Designing a nanobody against a molybdopterin synthase sulfur carrier subunit

How can a binder hold a surface where acidic side chains and exposed backbone lie beside small hydrophobic patches? Polar groups give up water when buried, so they need new partners. That is the problem at this site, formed by helices, a strand and loops, on the molybdopterin synthase sulfur carrier subunit from Euryarchaeota.

Target sequence: MSVKIRFFARFRELLGTDVLATPAPGMTLSGLVKDVAGENKEGYDAIFDEQGAFREFVILMRNTKRVDTADAEKILVTDGDEVAVFPPVAGG

Starting nanobody: EVKLVESGGGLVQPGGSLRLSCAASGFYLRYRENAWYRQTPGKQRDLVADIDRDGSTEYGDSVKGRFTISRDNTKNTVYLQMNSLKPEDTAVYYCTAKSRYERGGRDPQQSWGQGTQVTVSS

The predicted pose of the binder on its target:
């Protein structure tokens, strides 16, 4: 399974872009973003709070469609997914 | 920035024990593969112990049954418990962390600490 993750604006500066992941079946959208972001503490902490929830106003996109971050734990990634993570517009 | 700092090395008699610590900063340990390597002068670095992100462990043949790698994600620290030490275990021990992801076309990176000396001698 192949999934691409792109980070934008300050998230891009912290985590890079065009991250290529090969997750096992059953990986959730939130689980994948955490796994990729956790390799940089500042990047992880900019996206997720101390409880591991997406911070307020983080924008999550899957295949060009916005996803409510509260639902990201319930969404399984599929082969060929493109995931984009944006900071808040006012914080950009 | 990813940074690894080893501690706990020293001089110990054969049959003794030491516990090495590796404090990590700049990343969360649970999201990288972590390992201990050792090196004696004039030789290549040898794998001692490895702990993957899921907690799976692997050991070099010469240390299996005597050394234990573990990780405390709360303290962001990886450990190597070394028991039944032998003179052959004398080396500089290095902690590592390896990225799992290609980013912007760049290969995953492996970070190394500066090392801690372990000397097993009478």
């Amino acid at each position: 399974m192949s999934v691409k993750i792109r980070f934008f604006a300050r998230f891009r500066e912290l985590l890079g872009t065009d991250v290529l992941a090969t997750p096992a079946p059953g990986m959730t959208l939130s689980g994948l973003v955490k796994d990729v972001a956790g390799e940089n503490k500042e990047g992880y902490d900019a996206i997720f709070d101390e409880q591991g929830a997406f911070r307020e106003f983080v924008i999550l996109m899957r295949n060009t469609k916005r996803v409510d971050t509260a639902d990201a734990e319930k969404i399984l990634v599929t082969d060929g997914d493109e995931v984009a993570v944006f900071p808040p517009v006012a914080g950009g | 920035e990813v940074k690894l700092v080893e501690s706990g090395g020293g001089l110990v008699q054969p049959g003794g024990s030491l516990r090495l610590s590796c404090a990590a900063s700049g990343f969360y340990l649970r999201y990288r593969e972590n390992a201990w390597y050792r090196q004696t002068p004039g030789k290549q670095r040898d794998l001692v112990a490895d702990i993957d992100r899921d907690g799976s462990t692997e050991y070099g043949d010469s240390v299996k049954g005597r050394f234990t790698i573990s990780r405390d994600n709360t303290k962001n620290t990886v450990y190597l418990q070394m028991n039944s030490l032998k003179p052959e275990d004398t080396a500089v021990y290095y902690c590592t962390a390896k990225s799992r992801y290609e980013r912007g076309g760049r290969d995953p990176q492996q970070s190394w600490g500066q090392g801690t000396q372990v000397t097993v001698s009478s």

All structures and binding outcomes here are computed predictions, not measurements. Each candidate makes one or more swaps in the working design, the best so far, and replaces it only if predicted to bind better. Numbering is sequential along each chain, not by antibody convention. Target residues are marked as such; all others belong to the nanobody, whose binding loops are CDR1, CDR2 and CDR3.

1. True or false: would Y31N with E102L outperform the starting design? Result: False, it is predicted to underperform. In CDR1, Y31 lies against target K34, D35, G38 and Y44, whereas asparagine reaches only target G38. Y28 also loses its hold on target D45. Position 102 keeps its backbone hydrogen bond with target L20, so the missing ring is the likelier cause, though the swaps are not separated.

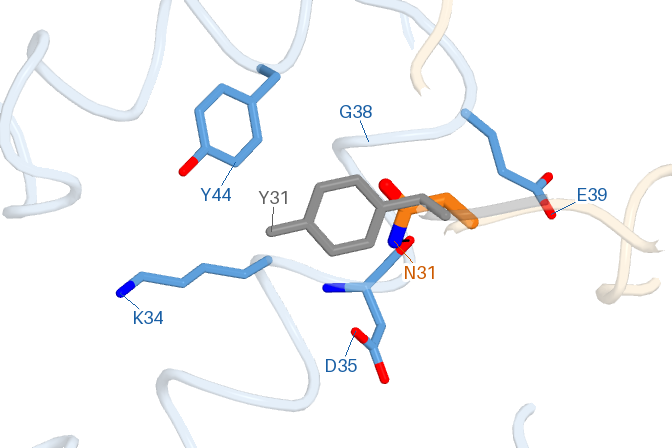
Y31N near target K34, D35, G38 and Y44, with the old side chain gray, the new one orange and target residues blue. The close-ups each come from a single predicted structure, whose polar contacts are dashed; the text follows the consensus of the predictions, so the two can differ.

2. Should R106K be considered a downgrade? Result: No, it is predicted to be a lateral move. Neither arginine nor lysine makes lasting contact with the target from this CDR3 position, which probably explains the tie. R106 stays.

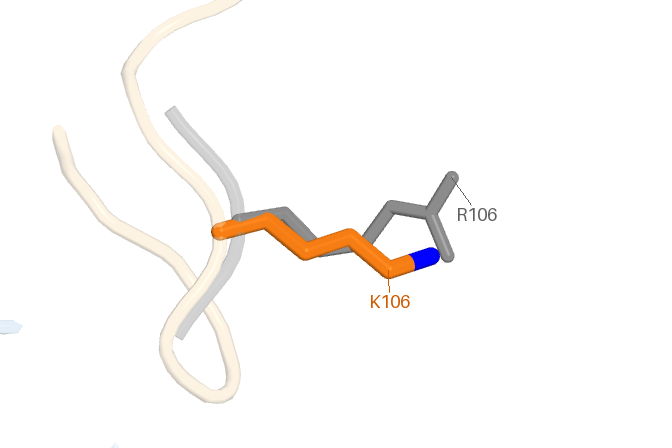
R106K, with no target residue close enough to draw.

3. Would F27G make a stronger or a weaker binder? Result: Weaker, the prediction suggests. The F27 ring in CDR1 rests against target E39, while glycine only grazes target residues G38 to K41. Y28 gains packing with target G38 but loses it with target D45. Removing the ring plausibly costs contact surface and loosens the loop.

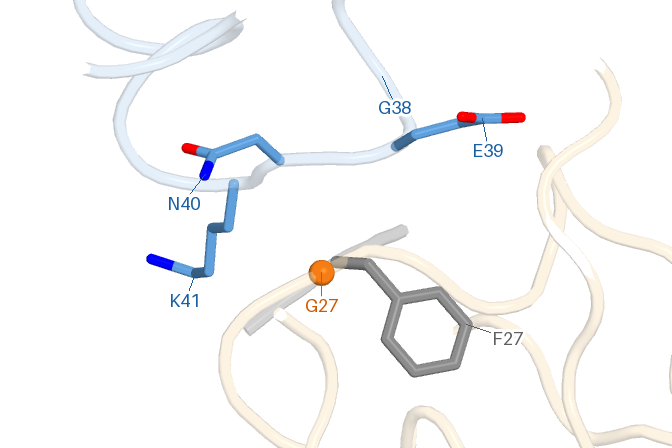
F27G beside target G38, E39, N40 and K41.

4. Would one expect R103I to bind less well? Result: Yes, weaker binding is expected. R103 in CDR3 forms a salt bridge with target E39, hydrogen bonds to the backbone of target L15 and V36, and leans on target V19. Isoleucine keeps only the nonpolar contact, suggesting that arginine's charged tip matters. Y28 also loses packing against target D45.

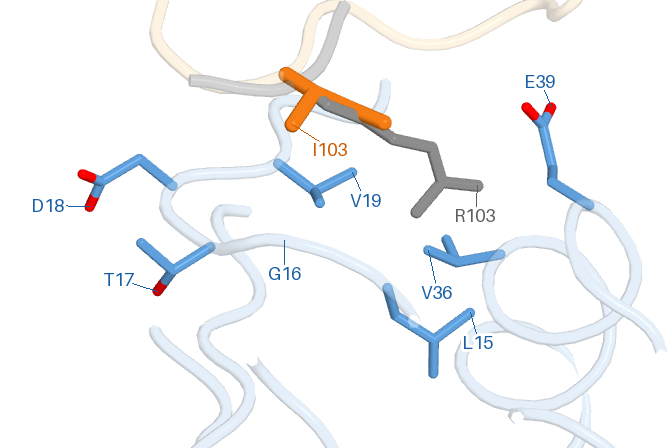
R103I among target L15, V19, V36 and E39.

5. True or false: would R103S outperform the working design? Result: False, it is predicted to fall far short. The serine variant cannot be placed reliably, so its contacts are unknown. Such a short, neutral side chain presumably cannot replace arginine's salt bridge or its reach to the target backbone.

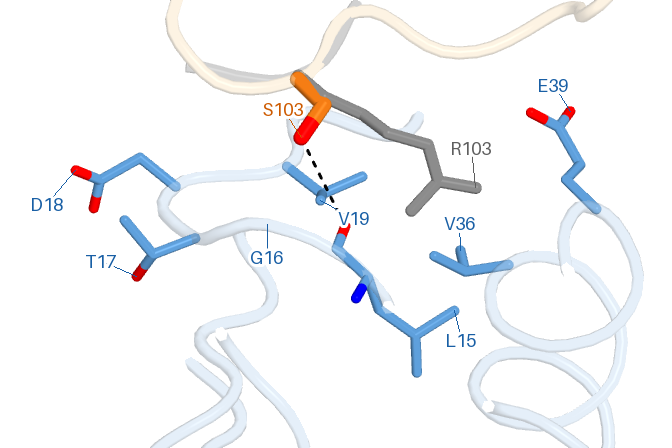
R103S with target L15, V19, V36 and E39.

6. Is Y101H a downgrade? Result: No, it is a predicted upgrade and joins the working design. Like tyrosine, histidine at this CDR3 position sits against target V19, A21, D35, V36 and E39 and hydrogen bonds to target D35. Nearby, the backbone hydrogen bond of G104 moves from target T17 to target D18. The smaller ring may let the loop settle differently, but its own contacts do not explain the gain.

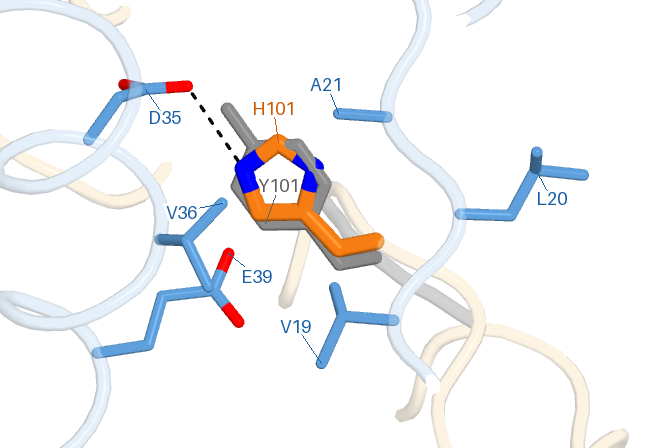
Y101H against target V19, A21, D35, V36 and E39.

7. Would E102I strengthen or weaken binding? Result: Neither, it is modelled as equivalent. Both CDR3 residues touch target L20 and form a backbone-to-backbone hydrogen bond with it. That bond needs no particular side chain, which may explain the tolerance. E102 stays.

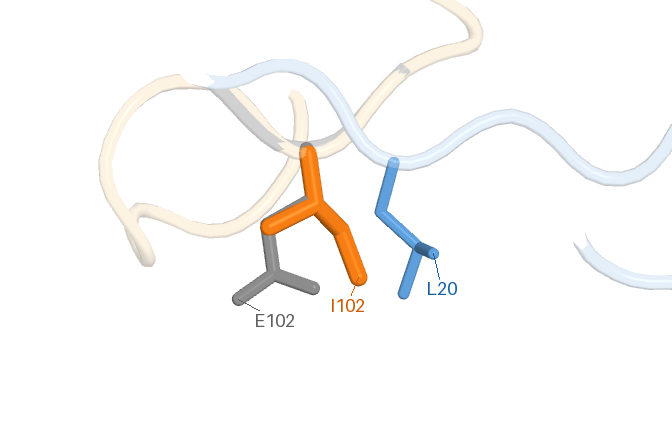
E102I next to target L20.

8. Would one expect S99G with G104N to bind less well? Result: No, better binding is expected, and both CDR3 swaps are carried forward. Glycine gives up the hydrogen bond from S99 to target E39. N104 keeps the main-chain bond with target D18 and adds side-chain hydrogen bonds to the backbone of target T17 and D18. These may outweigh the loss, but neither swap is tested alone.

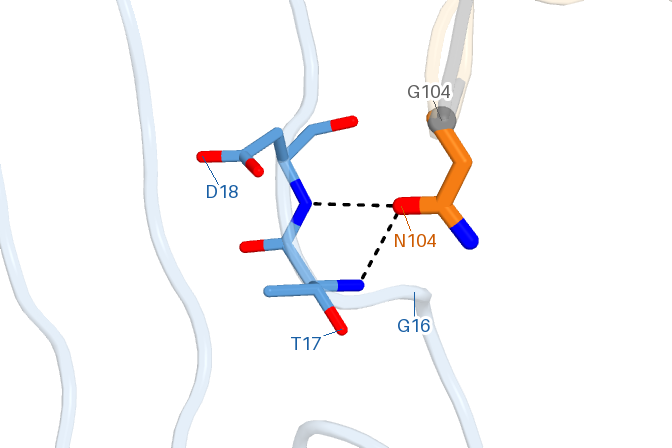
G104N beside target G16, T17 and D18.

9. True or false: would R32L with H101L outperform the working design? Result: False, its predicted binding is far worse. In CDR1, L32 still touches target E39 but loses arginine's hydrogen bond to that residue's backbone. L101 keeps the hydrophobic contacts but loses hydrogen bonds to target D35 and E39. Although R53 gains packing with target D35, F27, Y28 and E102 all lose contacts. Leucine probably suits these polar surroundings poorly, but the blame cannot be divided.

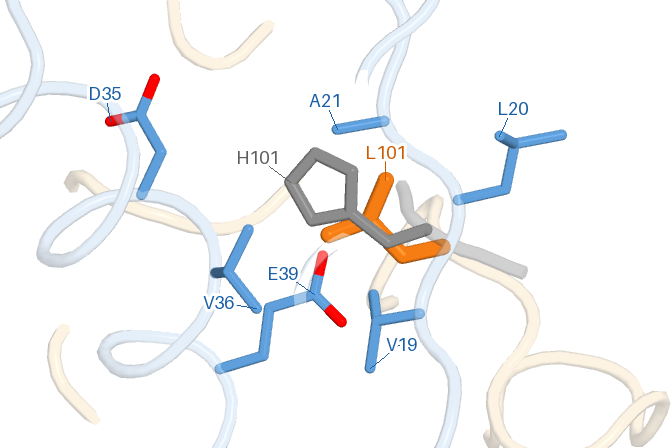
H101L among target V19, A21, D35, V36 and E39.

10. Should R32Y count as a downgrade? Result: Yes, a large one is predicted. Tyrosine preserves both the packing against target E39 and the hydrogen bond to its backbone, yet F27 loses touch with that glutamate. Removing a positive charge beside an acidic residue, while disturbing a neighbour, may account for the drop.

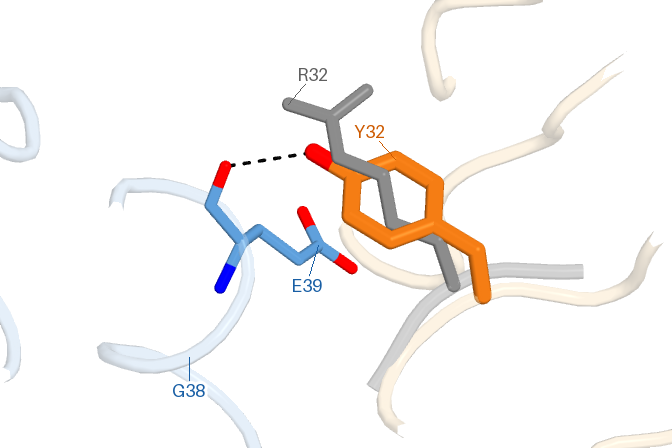
R32Y near target G38 and E39.

11. Would Y28F be a stronger or a weaker candidate? Result: Weaker, by prediction. This CDR1 swap removes only a hydroxyl, but the hydrogen bond and packing with target D45 go with it, and Y31 slips off target Y44. The ring still meets target K41 and Y44 and now rests on target G38, so packing alone seems insufficient.

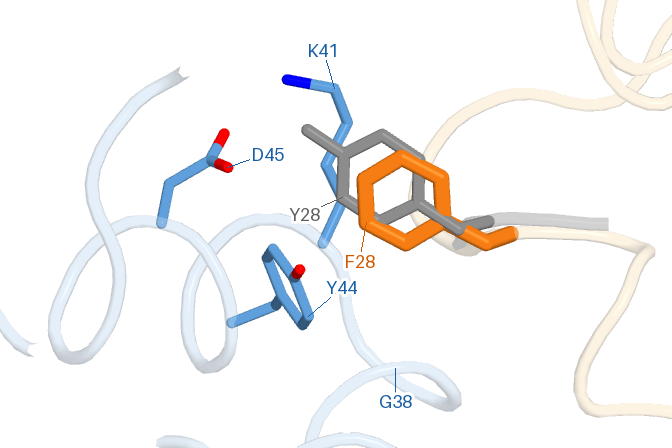
Y28F with target G38, K41, Y44 and D45.

12. Would one expect R32W with R100K to bind less well? Result: Yes, much weaker binding is expected. Both positions retain their contacts with target E39, but F27 again loses its own. Lysine conserves the charge in CDR3 while tryptophan removes it in CDR1, making R32W the likelier, though unproven, cause.

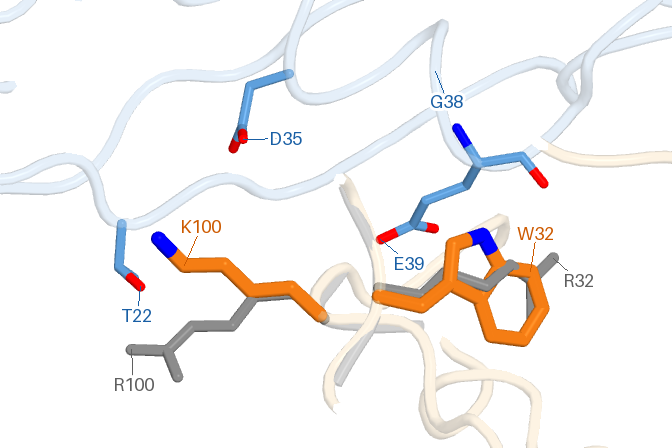
R32W and R100K near target T22, D35, G38 and E39.

13. True or false: would F27Y outperform the working design? Result: True, it is predicted to bind better, and Y27 is kept. Either ring lies against target E39, and no new hydrogen bond appears. A hydroxyl may suit this polar surface, but the contacts leave the gain unexplained.

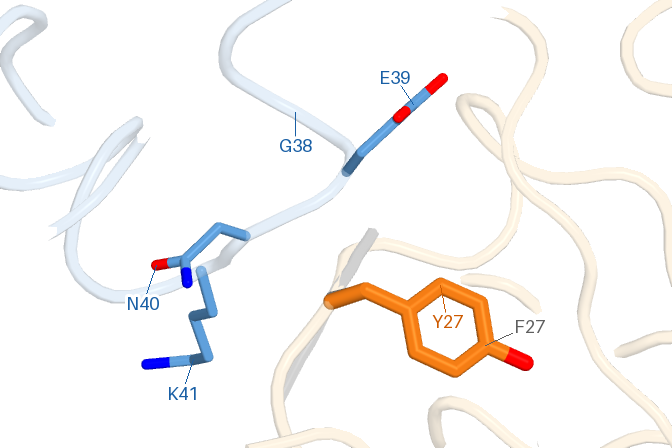
F27Y beside target G38, E39, N40 and K41.

14. Is R103Y a step down? Result: Yes, it is a predicted downgrade. Tyrosine contacts target L15 and V19 and hydrogen bonds to target E39, while H101 gains a bond to the backbone of target D35. These apparently cannot repay the loss of arginine's salt bridge and its bonds to the backbone of target L15 and V36.

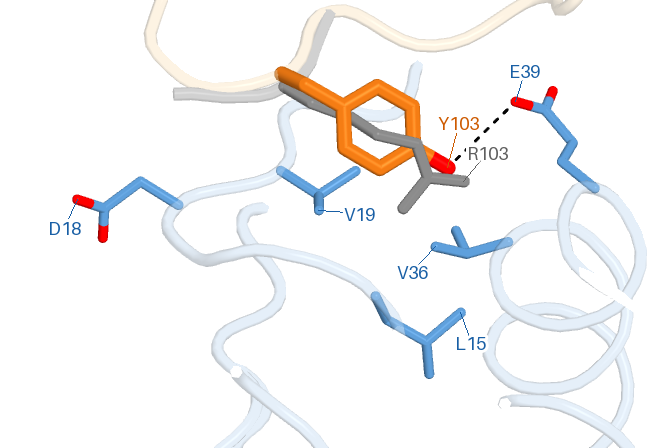
R103Y among target L15, V19, V36 and E39.

15. Would R32H bind more strongly or more weakly? Result: More weakly, as modelled. Histidine stays against target E39 without bonding to its backbone. R103 gains packing with that glutamate, but Y27 loses it. Histidine is shorter and mostly neutral, which fits a need for arginine's reach and charge.

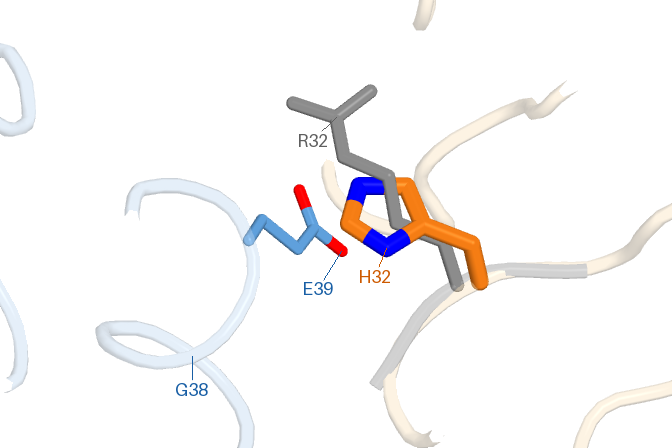
R32H near target G38 and E39.

16. Would one expect the reversal H101Y to bind less well? Result: Yes, weaker binding is expected. Tyrosine keeps the hydrogen bond to target D35 and the surrounding packing, even adding contact with target E39. The preference for histidine thus survives the intervening swaps, though the contacts do not reveal why.

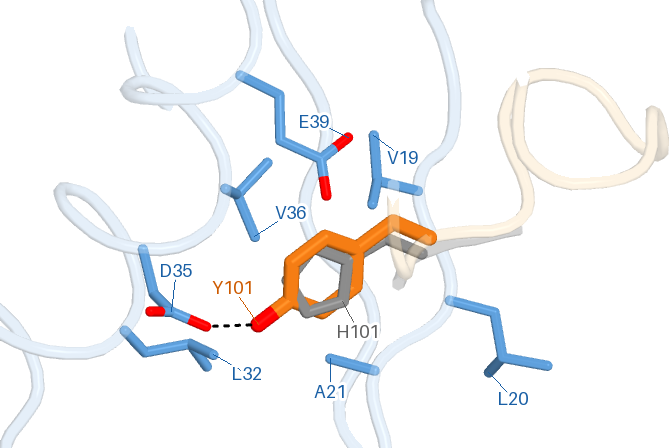
H101Y against target V19, A21, D35, V36 and E39.

17. True or false: would R103E outperform the working design? Result: False, it is predicted to do far worse. Glutamate loses all of arginine's contacts and touches only target G16, while N104 loses its bond to target T17. Repulsion from target E39, formerly the salt-bridge partner, is a likely contributor.

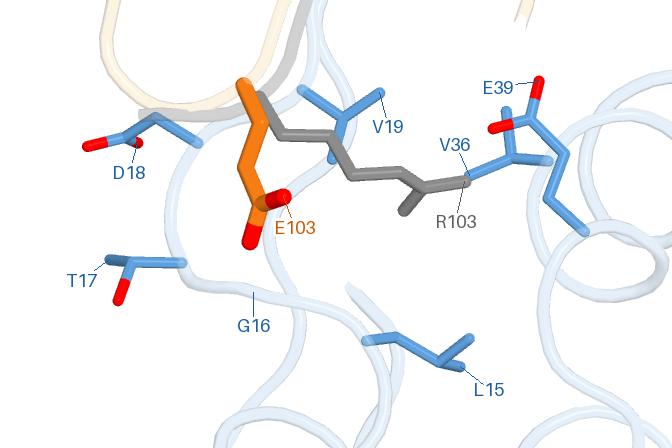
R103E with target L15, G16, T17, V19, V36 and E39.

18. Should G26E be considered a downgrade? Result: Yes, the predicted loss is large. This CDR1 position keeps its backbone hydrogen bond with target K41, so the contacts offer no explanation. Glycine may permit a loop shape that is strained with glutamate, or the acidic target may disfavor added negative charge.

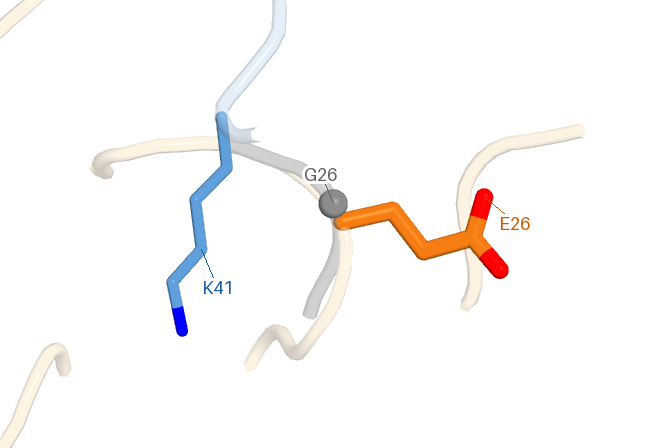
G26E next to target K41.

19. Would Y28F with R100T make a stronger or a weaker binder? Result: Far weaker, the prediction suggests. F28 again lets go of target D45, and Y31 trades contact with target Y44 for target E39. T100 keeps its backbone bond to target E39. The drop exceeds that of Y28F alone, hinting that the charge of R100 helps, although the working design has since gained Y27.

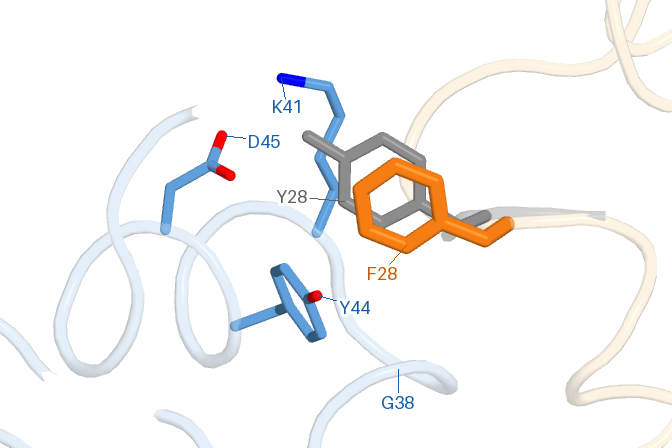
Y28F with target G38, K41, Y44 and D45.

The best design overall is candidate 13, carrying F27Y, S99G, Y101H and G104N. It is predicted to bind far better than the start, with a confidently modelled interface.

Final nanobody: EVKLVESGGGLVQPGGSLRLSCAASGYYLRYRENAWYRQTPGKQRDLVADIDRDGSTEYGDSVKGRFTISRDNTKNTVYLQMNSLKPEDTAVYYCTAKGRHERNGRDPQQSWGQGTQVTVSS

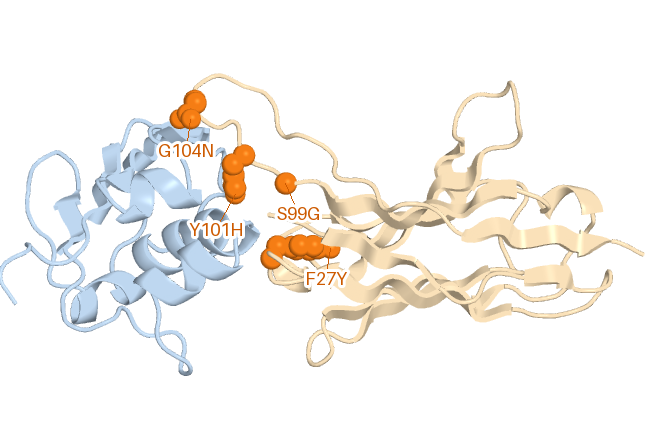
The final complex, with the target pale blue, the nanobody pale orange and side chains that differ from the start as orange spheres.

What does this target want from a binder? The predictions favor positive charge and hydrogen bond donors around target E39, especially R32 and R103, where every replacement tried fares worse. In CDR1 they favor glycine at 26 and tyrosines at 27, 28 and 31, with Y28 bonding to target D45. Target D35 pairs with the compact, polar H101 and with R53 of CDR2, which remains untested. Along the target strand, they favor backbone pairing through positions 102 and 104, with N104 accompanied by G99.

Positions 102 and 106 appear to tolerate some change. The predictions argue against removing the CDR1 rings or the Y28 hydroxyl, placing glutamate at 26 or 103, and trading the key arginines for neutral residues, even ones that preserve similar contacts.